The target was the Tol-pal system-associated acyl-CoA thioesterase from Gammaproteobacteria.

Target sequence: MTAEFSLPIRVYIEDTDAGGIVYYVNYLKYLERARTELMRTFGLERAAVSDAGWNFVVSDVSLSYKEPARLDDQLHATAVISAVGGATINFHQKVRRADAVLVAGDIQIACVDRGTGRPTRLDAALRKQVEATLPATEEVT

Starting binder: SEALDLTFRFKSRFDEETGKNVLELKMSGDIDEEDKEEFKEEFEERAADSNPSDLEEFIREFLSEFLARYRRRQ

The two are predicted to dock like this:
Amino acid sequence: MTAEFSLPIRVYIEDTDAGGIVYYVNYLKYLERARTELMRTFGLERAAVSDAGWNFVVSDVSLSYKEPARLDDQLHATAVISAVGGATINFHQKVRRADAVLVAGDIQIACVDRGTGRPTRLDAALRKQVEATLPATEEVT
Amino acid sequence: SEALDLTFRFKSRFDEETGKNVLELKMSGDIDEEDKEEFKEEFEERAADSNPSDLEEFIREFLSEFLARYRRRQ
Repeated sequence: MTAEFSLPIRVYIEDTDAGGIVYYVNYLKYLERARTELMRTFGLERAAVSDAGWNFVVSDVSLSYKEPARLDDQLHATAVISAVGGATINFHQKVRRADAVLVAGDIQIACVDRGTGRPTRLDAALRKQVEATLPATEEVT
Repeated sequence: SEALDLTFRFKSRFDEETGKNVLELKMSGDIDEEDKEEFKEEFEERAADSNPSDLEEFIREFLSEFLARYRRRQ
């Protein structure tokens, strides 16, 4: 897996207000779709559900709204994994129209026990898979 | 025509004593301090009442209501 996943999105009328601009909440939906598809490449069906008794929840979100998208715009919702912790995965995400960044976000998801909601450690095999997508760090010898 | 210059920071922290999540909101950008404090208090009060299991769904609901009301006040 290389650096950045990108999901093409066409703005439809249902996404827009009376003035033809995208409701700001819909950018979060676009970003969630991009994260879901990126995580699918690790064999996960959906970030929130797992047969293994754990699931992912969003635990930290930073969103910067810069420019509006409009009806019939062709957007790209992007996701790149920026860090992996013991129980967390961090993403840098954007909504772009061509080269313009309309929304930028930093999103953290956390692994939690499905029954209790308590934080739990990432599955070791999954953590290793995700780590393999991060930029390599050269060892100093 | 006006670019929206707003940044939101939402955090969820699991509280071991209560078994519930504690949610926080910080805002910055083109918003006055009175409005910022009002929306922060509303967010935290709603979060305490509902104890949401999914921060992102809770954020979507909040943003829908916030931006509609804030834009009307402008």

All structures and binding outcomes described here are computed predictions, with no experimental measurements behind them.

## Mutant 1: L6I+F8Y+R60E

In the starting binder, which served as the current lead, strand residues L6 and F8 formed backbone hydrogen bonds with target Y65 and L63, respectively, while helical R60 touched target V25 and K29. Changing all three was predicted to diminish binding. The backbone bonds survived and E60 added target L28, so the contacts did not explain the decline.

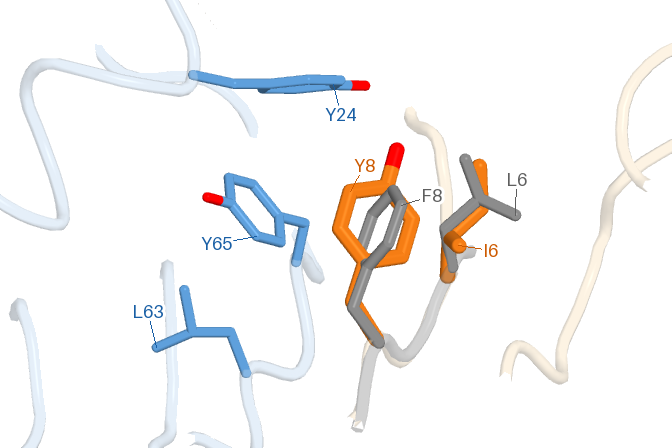
Binder changes F8Y and L6I near target Y24, L63 and Y65, with old side chains gray, new ones orange and target residues blue. Each close-up shows one of several predicted models, with close polar atoms joined by dashes; only those that persist from model to model count as bonds in the text.

## Mutant 2: L4Y+L55M

Binder loop residue L4 lay against target Y24 and Y65, and helical L55 against target V58 and S59. Predicted affinity was essentially unchanged, and the current lead was kept. Y4 additionally reached target K66 to P68 and hydrogen-bonded to Y27, whereas M55 lost target V58. Gain and loss may have cancelled.

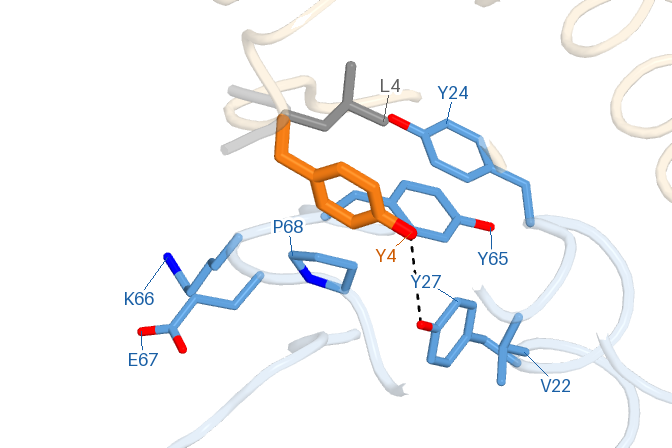
Binder change L4Y with target Y24, Y27 and Y65 to P68.

## Mutant 3: F14N+L63Q

Binder F14 rested on the target's G117 to P119 loop, while binder L63 only grazed target L63 and Y65. Predicted affinity fell sharply. Q63 hydrogen-bonded to target Y65, but N14 made no lasting contact, and the salt bridge from binder E16 to target R118 disappeared. A small amide probably could not replace the ring's broad packing surface.

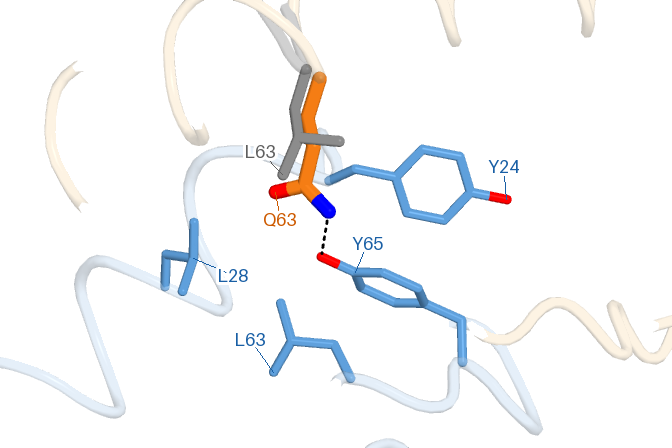
Binder change L63Q among target Y24, L28, L63 and Y65.

## Mutant 4: F10M+L63K

Binder F10 both packed against target V61 and paired with its backbone; binder L63 was at the margin of contact. The mutant was inferior by the score. M10 kept only the backbone bond, K63 found no stable partner, and binder I59 also lost target V61, suggesting a loosened hydrophobic centre.

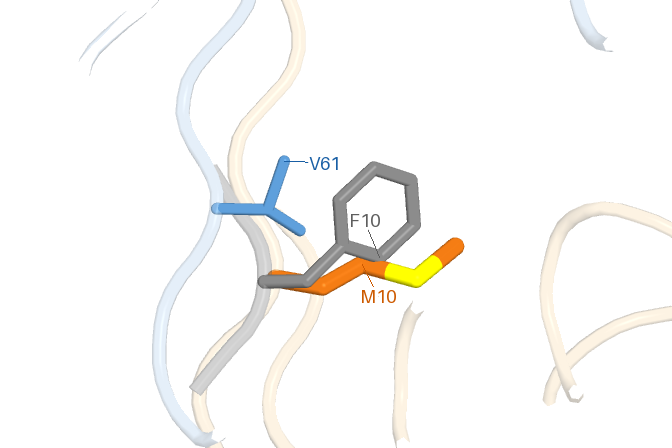
Binder change F10M beside target V61.

## Mutant 5: S12E+R60Q

Binder strand residue S12 shared a backbone hydrogen bond with target S59, and R60 leaned on target V25 and K29. This pair came out behind in the prediction. Although Q60 added target L28, E12 lost the backbone bond, and binder F14 and E16 let go of target R118. The larger side chain at position 12 may have lifted that end of the strand.

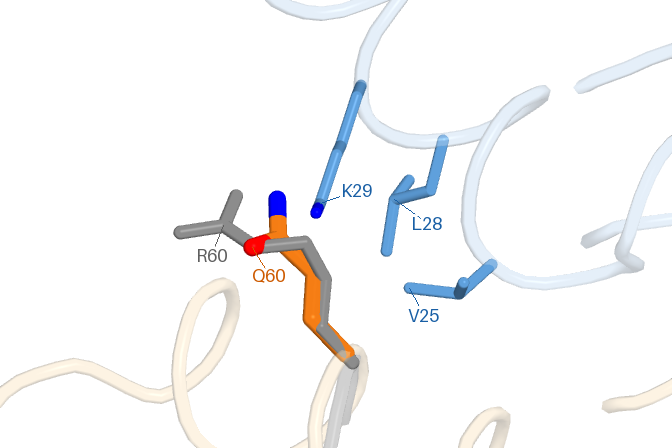
Binder change R60Q with target V25, L28 and K29.

## Mutant 6: F10L+I59Y+R71F

Binder F10 contacted target V61, helical I59 contacted target L28 and V61, and loop residue R71 brushed target I21 and Y24. The mutant was predicted to bind worse. L10 retained its contacts and F71 settled on target Y24, while Y59 traded target V61 for L63 and a hydrogen bond to Y65. The new contacts perhaps could not offset a poorer fit around V61.

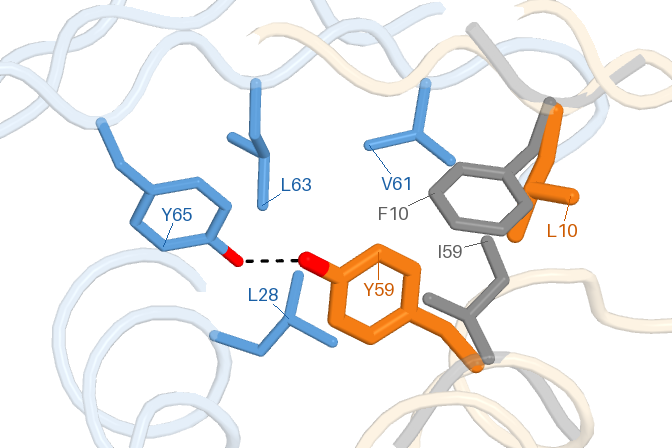
Binder changes I59Y and F10L with target L28, V61, L63 and Y65.

## Mutant 7: F8M+R71A

Binder F8 lay against target Y65, whereas R71 scarcely reached the target. The prediction was level with the current lead, and neither change was adopted. M8 preserved both the Y65 packing and the backbone bond to target L63, and A71 made no persistent contact. An aromatic ring thus seemed dispensable at position 8.

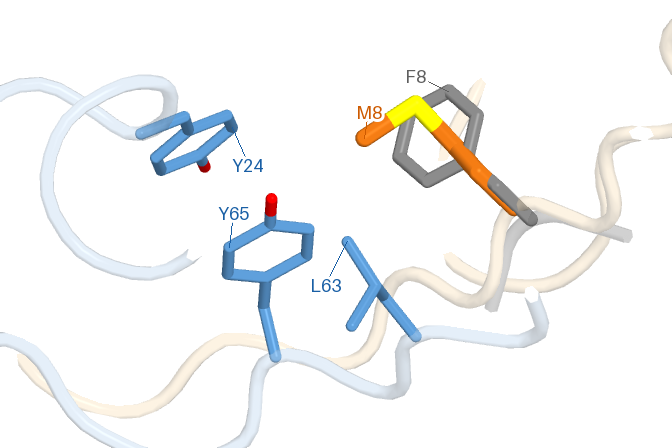
Binder change F8M near target Y24, L63 and Y65.

## Mutant 8: K11H+S12Q

Binder K11 skimmed target S59 and D60, next to the backbone bond between S12 and target S59. Predicted affinity fell. H11 hydrogen-bonded to target D60, but Q12 lost the backbone bond and binder F14 lost target P119. As in mutant 5, a longer residue at position 12 appeared to disturb strand pairing.

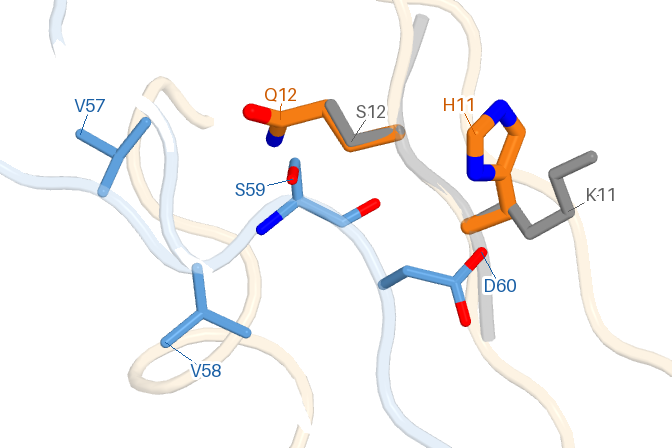
Binder changes S12Q and K11H alongside target V57 to D60.

## Mutant 9: R60I+S64E

On the binder's second helix, R60 touched target V25 and K29, and S64 lightly met target V25. These changes left predicted binding about the same and were not retained. I60 added target L28, while E64 contacted target V25 and formed a salt bridge with K29. Why these additions brought no advantage was unclear.

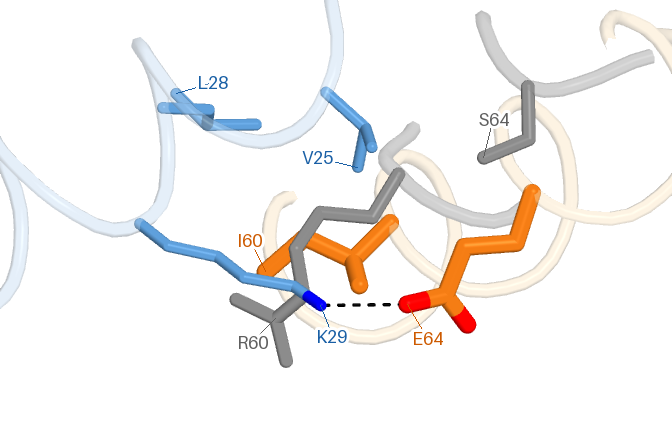
Binder changes R60I and S64E facing target V25, L28 and K29.

## Mutant 10: F10W+K11T

Binder F10 sat on target V61, with K11 only marginally engaged at target S59 and D60. The mutant came out far behind in the prediction. W10 extended to target L28 and V58, and T11 touched target D60, but binder L55 lost target V58 and S59, and I59 lost target L28. The bulky indole probably displaced the binder's helix.

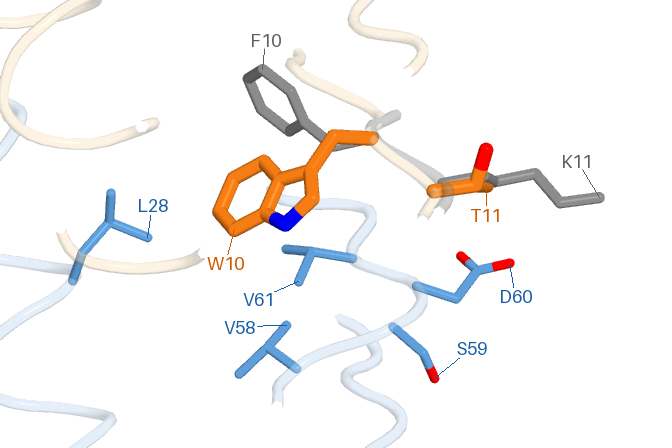
Binder changes F10W and K11T with target L28 and V58 to V61.

## Mutant 11: L4F+E56R+I59F

Binder L4 touched target Y24 and Y65, and I59 touched target L28 and V61. Helical E56 contacted target L28, E32 and V58 and formed a salt bridge with R35. Together, the changes were predicted to diminish binding. Both phenylalanines kept the earlier partners, whereas R56 bridged to target E32 and lost R35 and L28. Binder F10 also lost its packing against target V61, so crowding or the charge reversal could have been responsible.

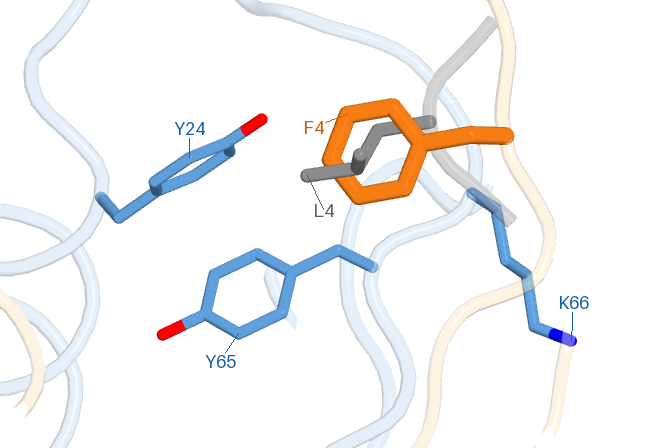
Binder change L4F beside target Y24, Y65 and K66.

## Mutant 12: F8E+F10Y+S53V

Binder F8 and F10 rested on target Y65 and V61, respectively, and loop residue S53 grazed target V57. The combination was inferior by the score. E8 added a hydrogen bond to target Y65, while Y10 and V53 kept the previous contacts. Burying polar groups in place of two phenylalanines may have cost more than that bond returned.

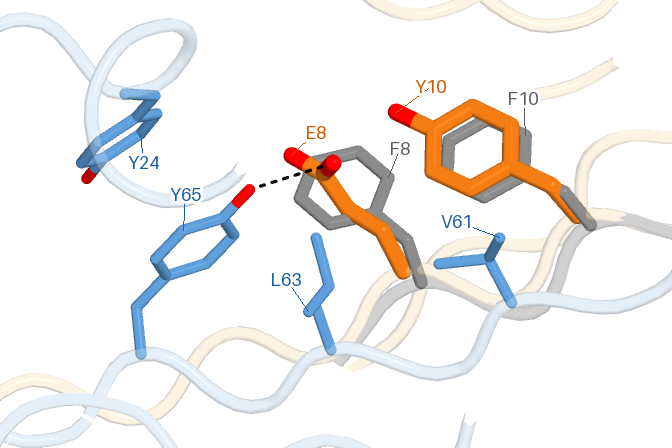
Binder changes F8E and F10Y with target Y24, V61, L63 and Y65.

## Mutant 13: F10H+K11W+E16Q

Binder F10 paired with target V61, K11 brushed target S59 and D60, and loop residue E16 formed a salt bridge with target R118. Predicted affinity dropped. None of the new residues held a firm contact. Binder L6 and F8 also lost their backbone bonds, and L4 paired with target Y65 instead, suggesting that the strand had slipped out of register.

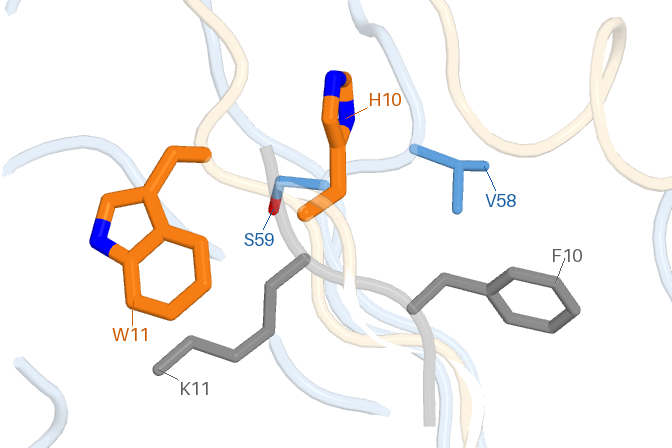
Binder changes F10H and K11W near target V58 and S59, with the old binder superimposed on the new pose.

## Mutant 14: L55A+R71I

Binder L55 covered target V58 and S59, while R71 lay at the fringe near target I21 and Y24. The mutant was predicted to bind much worse. A55 hardly reached V58, I71 had no stable partner, and binder I59 lost target V61. Since mutant 7 had tolerated removal of R71, the missing leucine bulk was the likelier cause.

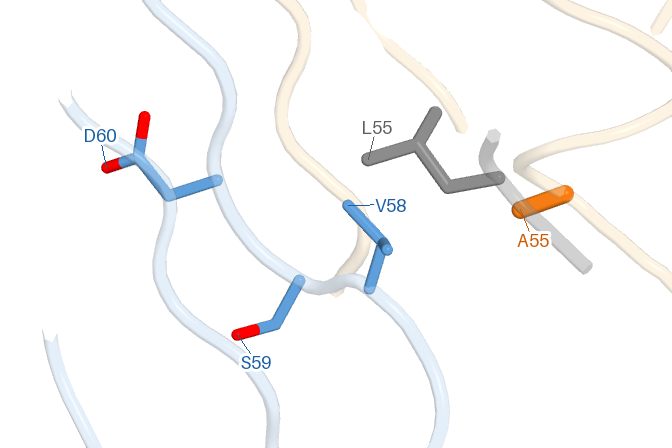
Binder change L55A next to target V58, S59 and D60.

## Mutant 15: F10I+I59Y

Binder F10 and I59 converged on target V61, with I59 also touching target L28. Their replacement came out behind in the prediction. Both new residues still met V61, but Y59 lost L28. This nonpolar patch appeared to be sensitive to side-chain shape as well as hydrophobicity.

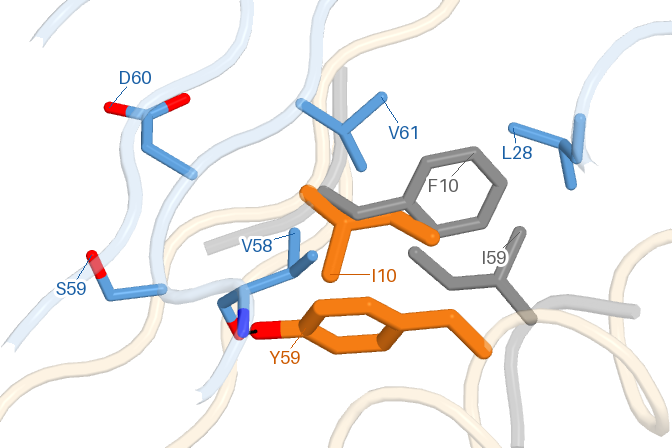
Binder changes I59Y and F10I with target L28 and V58 to V61.

## Mutant 16: F8M+L67A

Binder F8 contacted target Y65, and L67, on the second helix, contacted target Y24. The changes were predicted to boost binding, and this mutant replaced the starting binder as the current lead. M8 kept its contacts and A67 stayed near Y24, while binder L4 moved from target Y24 to P68 and R60 gained a salt bridge with target E32. F8M had brought no gain in mutant 7, so the smaller residue at 67 may have let the binder settle differently, although it was not tested alone.

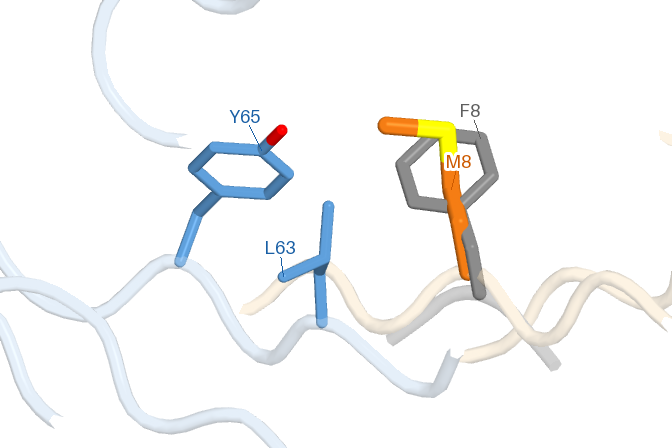
Binder change F8M beside target L63 and Y65.

## Mutant 17: L4I+T7N+K40E

In the current lead, L4 ran along target Y65 to P68 with a backbone bond to K66, T7 hydrogen-bonded to target S64, and K40, on the first helix, had no lasting target contact. Predicted affinity rose, and all three changes were carried forward. I4 and N7 kept the same partners, E40 remained unengaged, and binder L6 gained packing against target Y24 and Y65. Beta-branched isoleucine may have steadied the approach to the strand, but the individual contributions were unresolved.

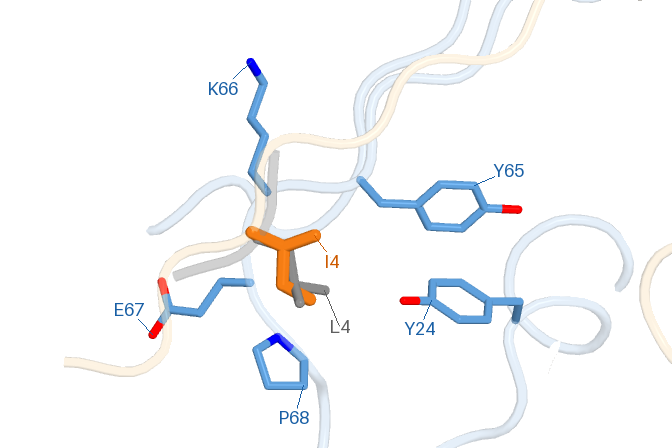
Binder change L4I with target Y24 and Y65 to P68.

## Mutant 18: I4L+L6M+F66Y

Binder I4 lined target Y65 to P68, L6 touched target Y24 and Y65, and helical F66 touched target Y24. The mutant was predicted to bind worse than the current lead. L4 and Y66 preserved their contacts, but M6 and binder Y70 lost target Y24, even as M8 gained it. Packing around that tyrosine had perhaps become less snug.

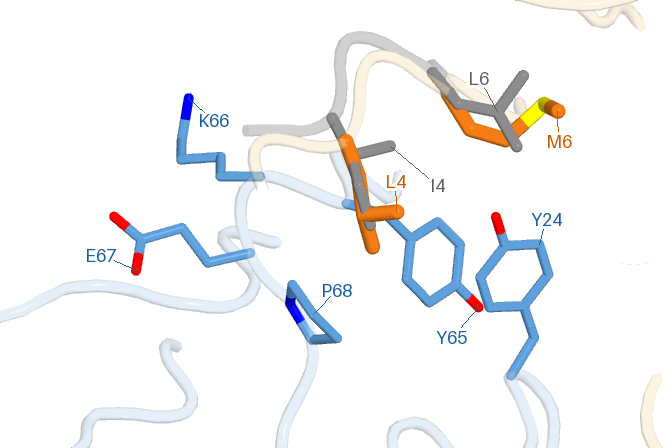
Binder changes I4L and L6M near target Y24 and Y65 to P68.

## Mutant 19: N7D+D54N+A67L

Binder N7 hydrogen-bonded to target S64, loop residue D54 had no regular partner, and A67 just grazed target Y23 and Y24. Predicted affinity fell steeply. D7 kept the bond and N54 stayed free, while L67 pressed on both tyrosines; binder L6 lost its packing against target Y65, and Y70 lost target Y24. Renewed bulk at 67 may have displaced these neighbours, though the two charge changes could also have contributed.

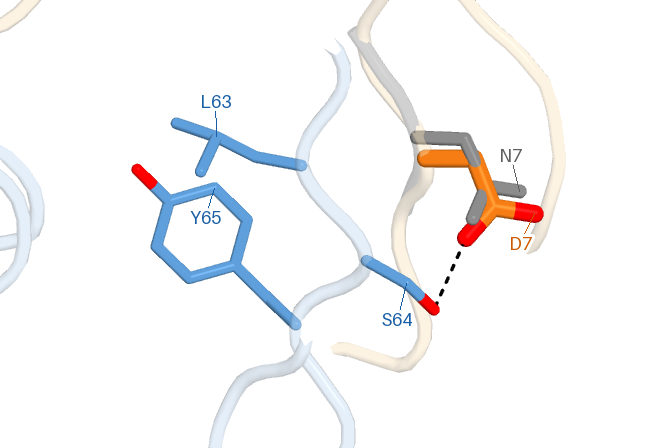
Binder change N7D alongside target L63, S64 and Y65.

## The final design and the target's preferences

Mutant 17 was the best design overall. It carried L4I+T7N+F8M+K40E+L67A and was predicted to bind far better than the starting binder, with a confidently modelled interface.

Final binder: SEAIDLNMRFKSRFDEETGKNVLELKMSGDIDEEDKEEFEEEFEERAADSNPSDLEEFIREFLSEFAARYRRRQ

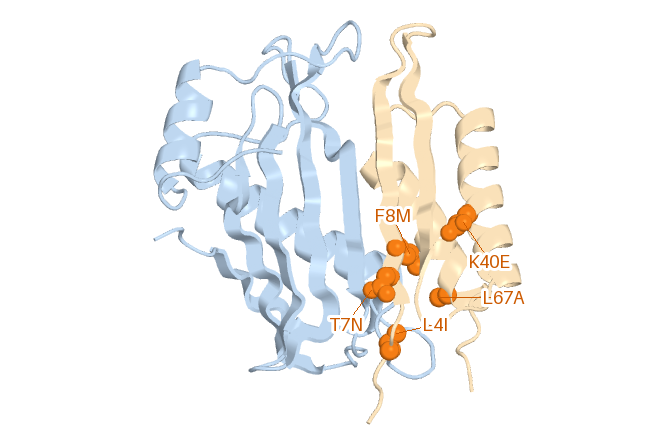
The final complex, with the target pale blue, the binder pale orange and side chains that differ from the start as orange spheres.

The predictions favored a binder strand paired in register with the target's, through backbone bonds from positions 6, 8, 10 and 12 to target Y65, L63, V61 and S59. Leucine suited position 6, methionine or phenylalanine 8, phenylalanine 10 and a small serine 12. Every mutant replacing F10 or S12 fell behind, although each carried other changes. Polar N7 and positively charged R9 complemented target S64 and D60. At one end, aliphatic I4 lined target Y65 to P68; at the other, aromatic F14 and acidic E16 held the target loop around R118.

On the binder's helix, the predictions favored aliphatic L55 and I59 over target V58, L28 and V61, acidic E56 opposite target R35, and a small residue at 67, with binder F66 and Y70 against target Y24. They disfavored designs that trimmed F14 or L55, lengthened S12, or placed tryptophan at 10 or an aromatic ring at 59. Extra hydrogen bonds and salt bridges generally did not compensate for disturbed strand pairing or hydrophobic packing.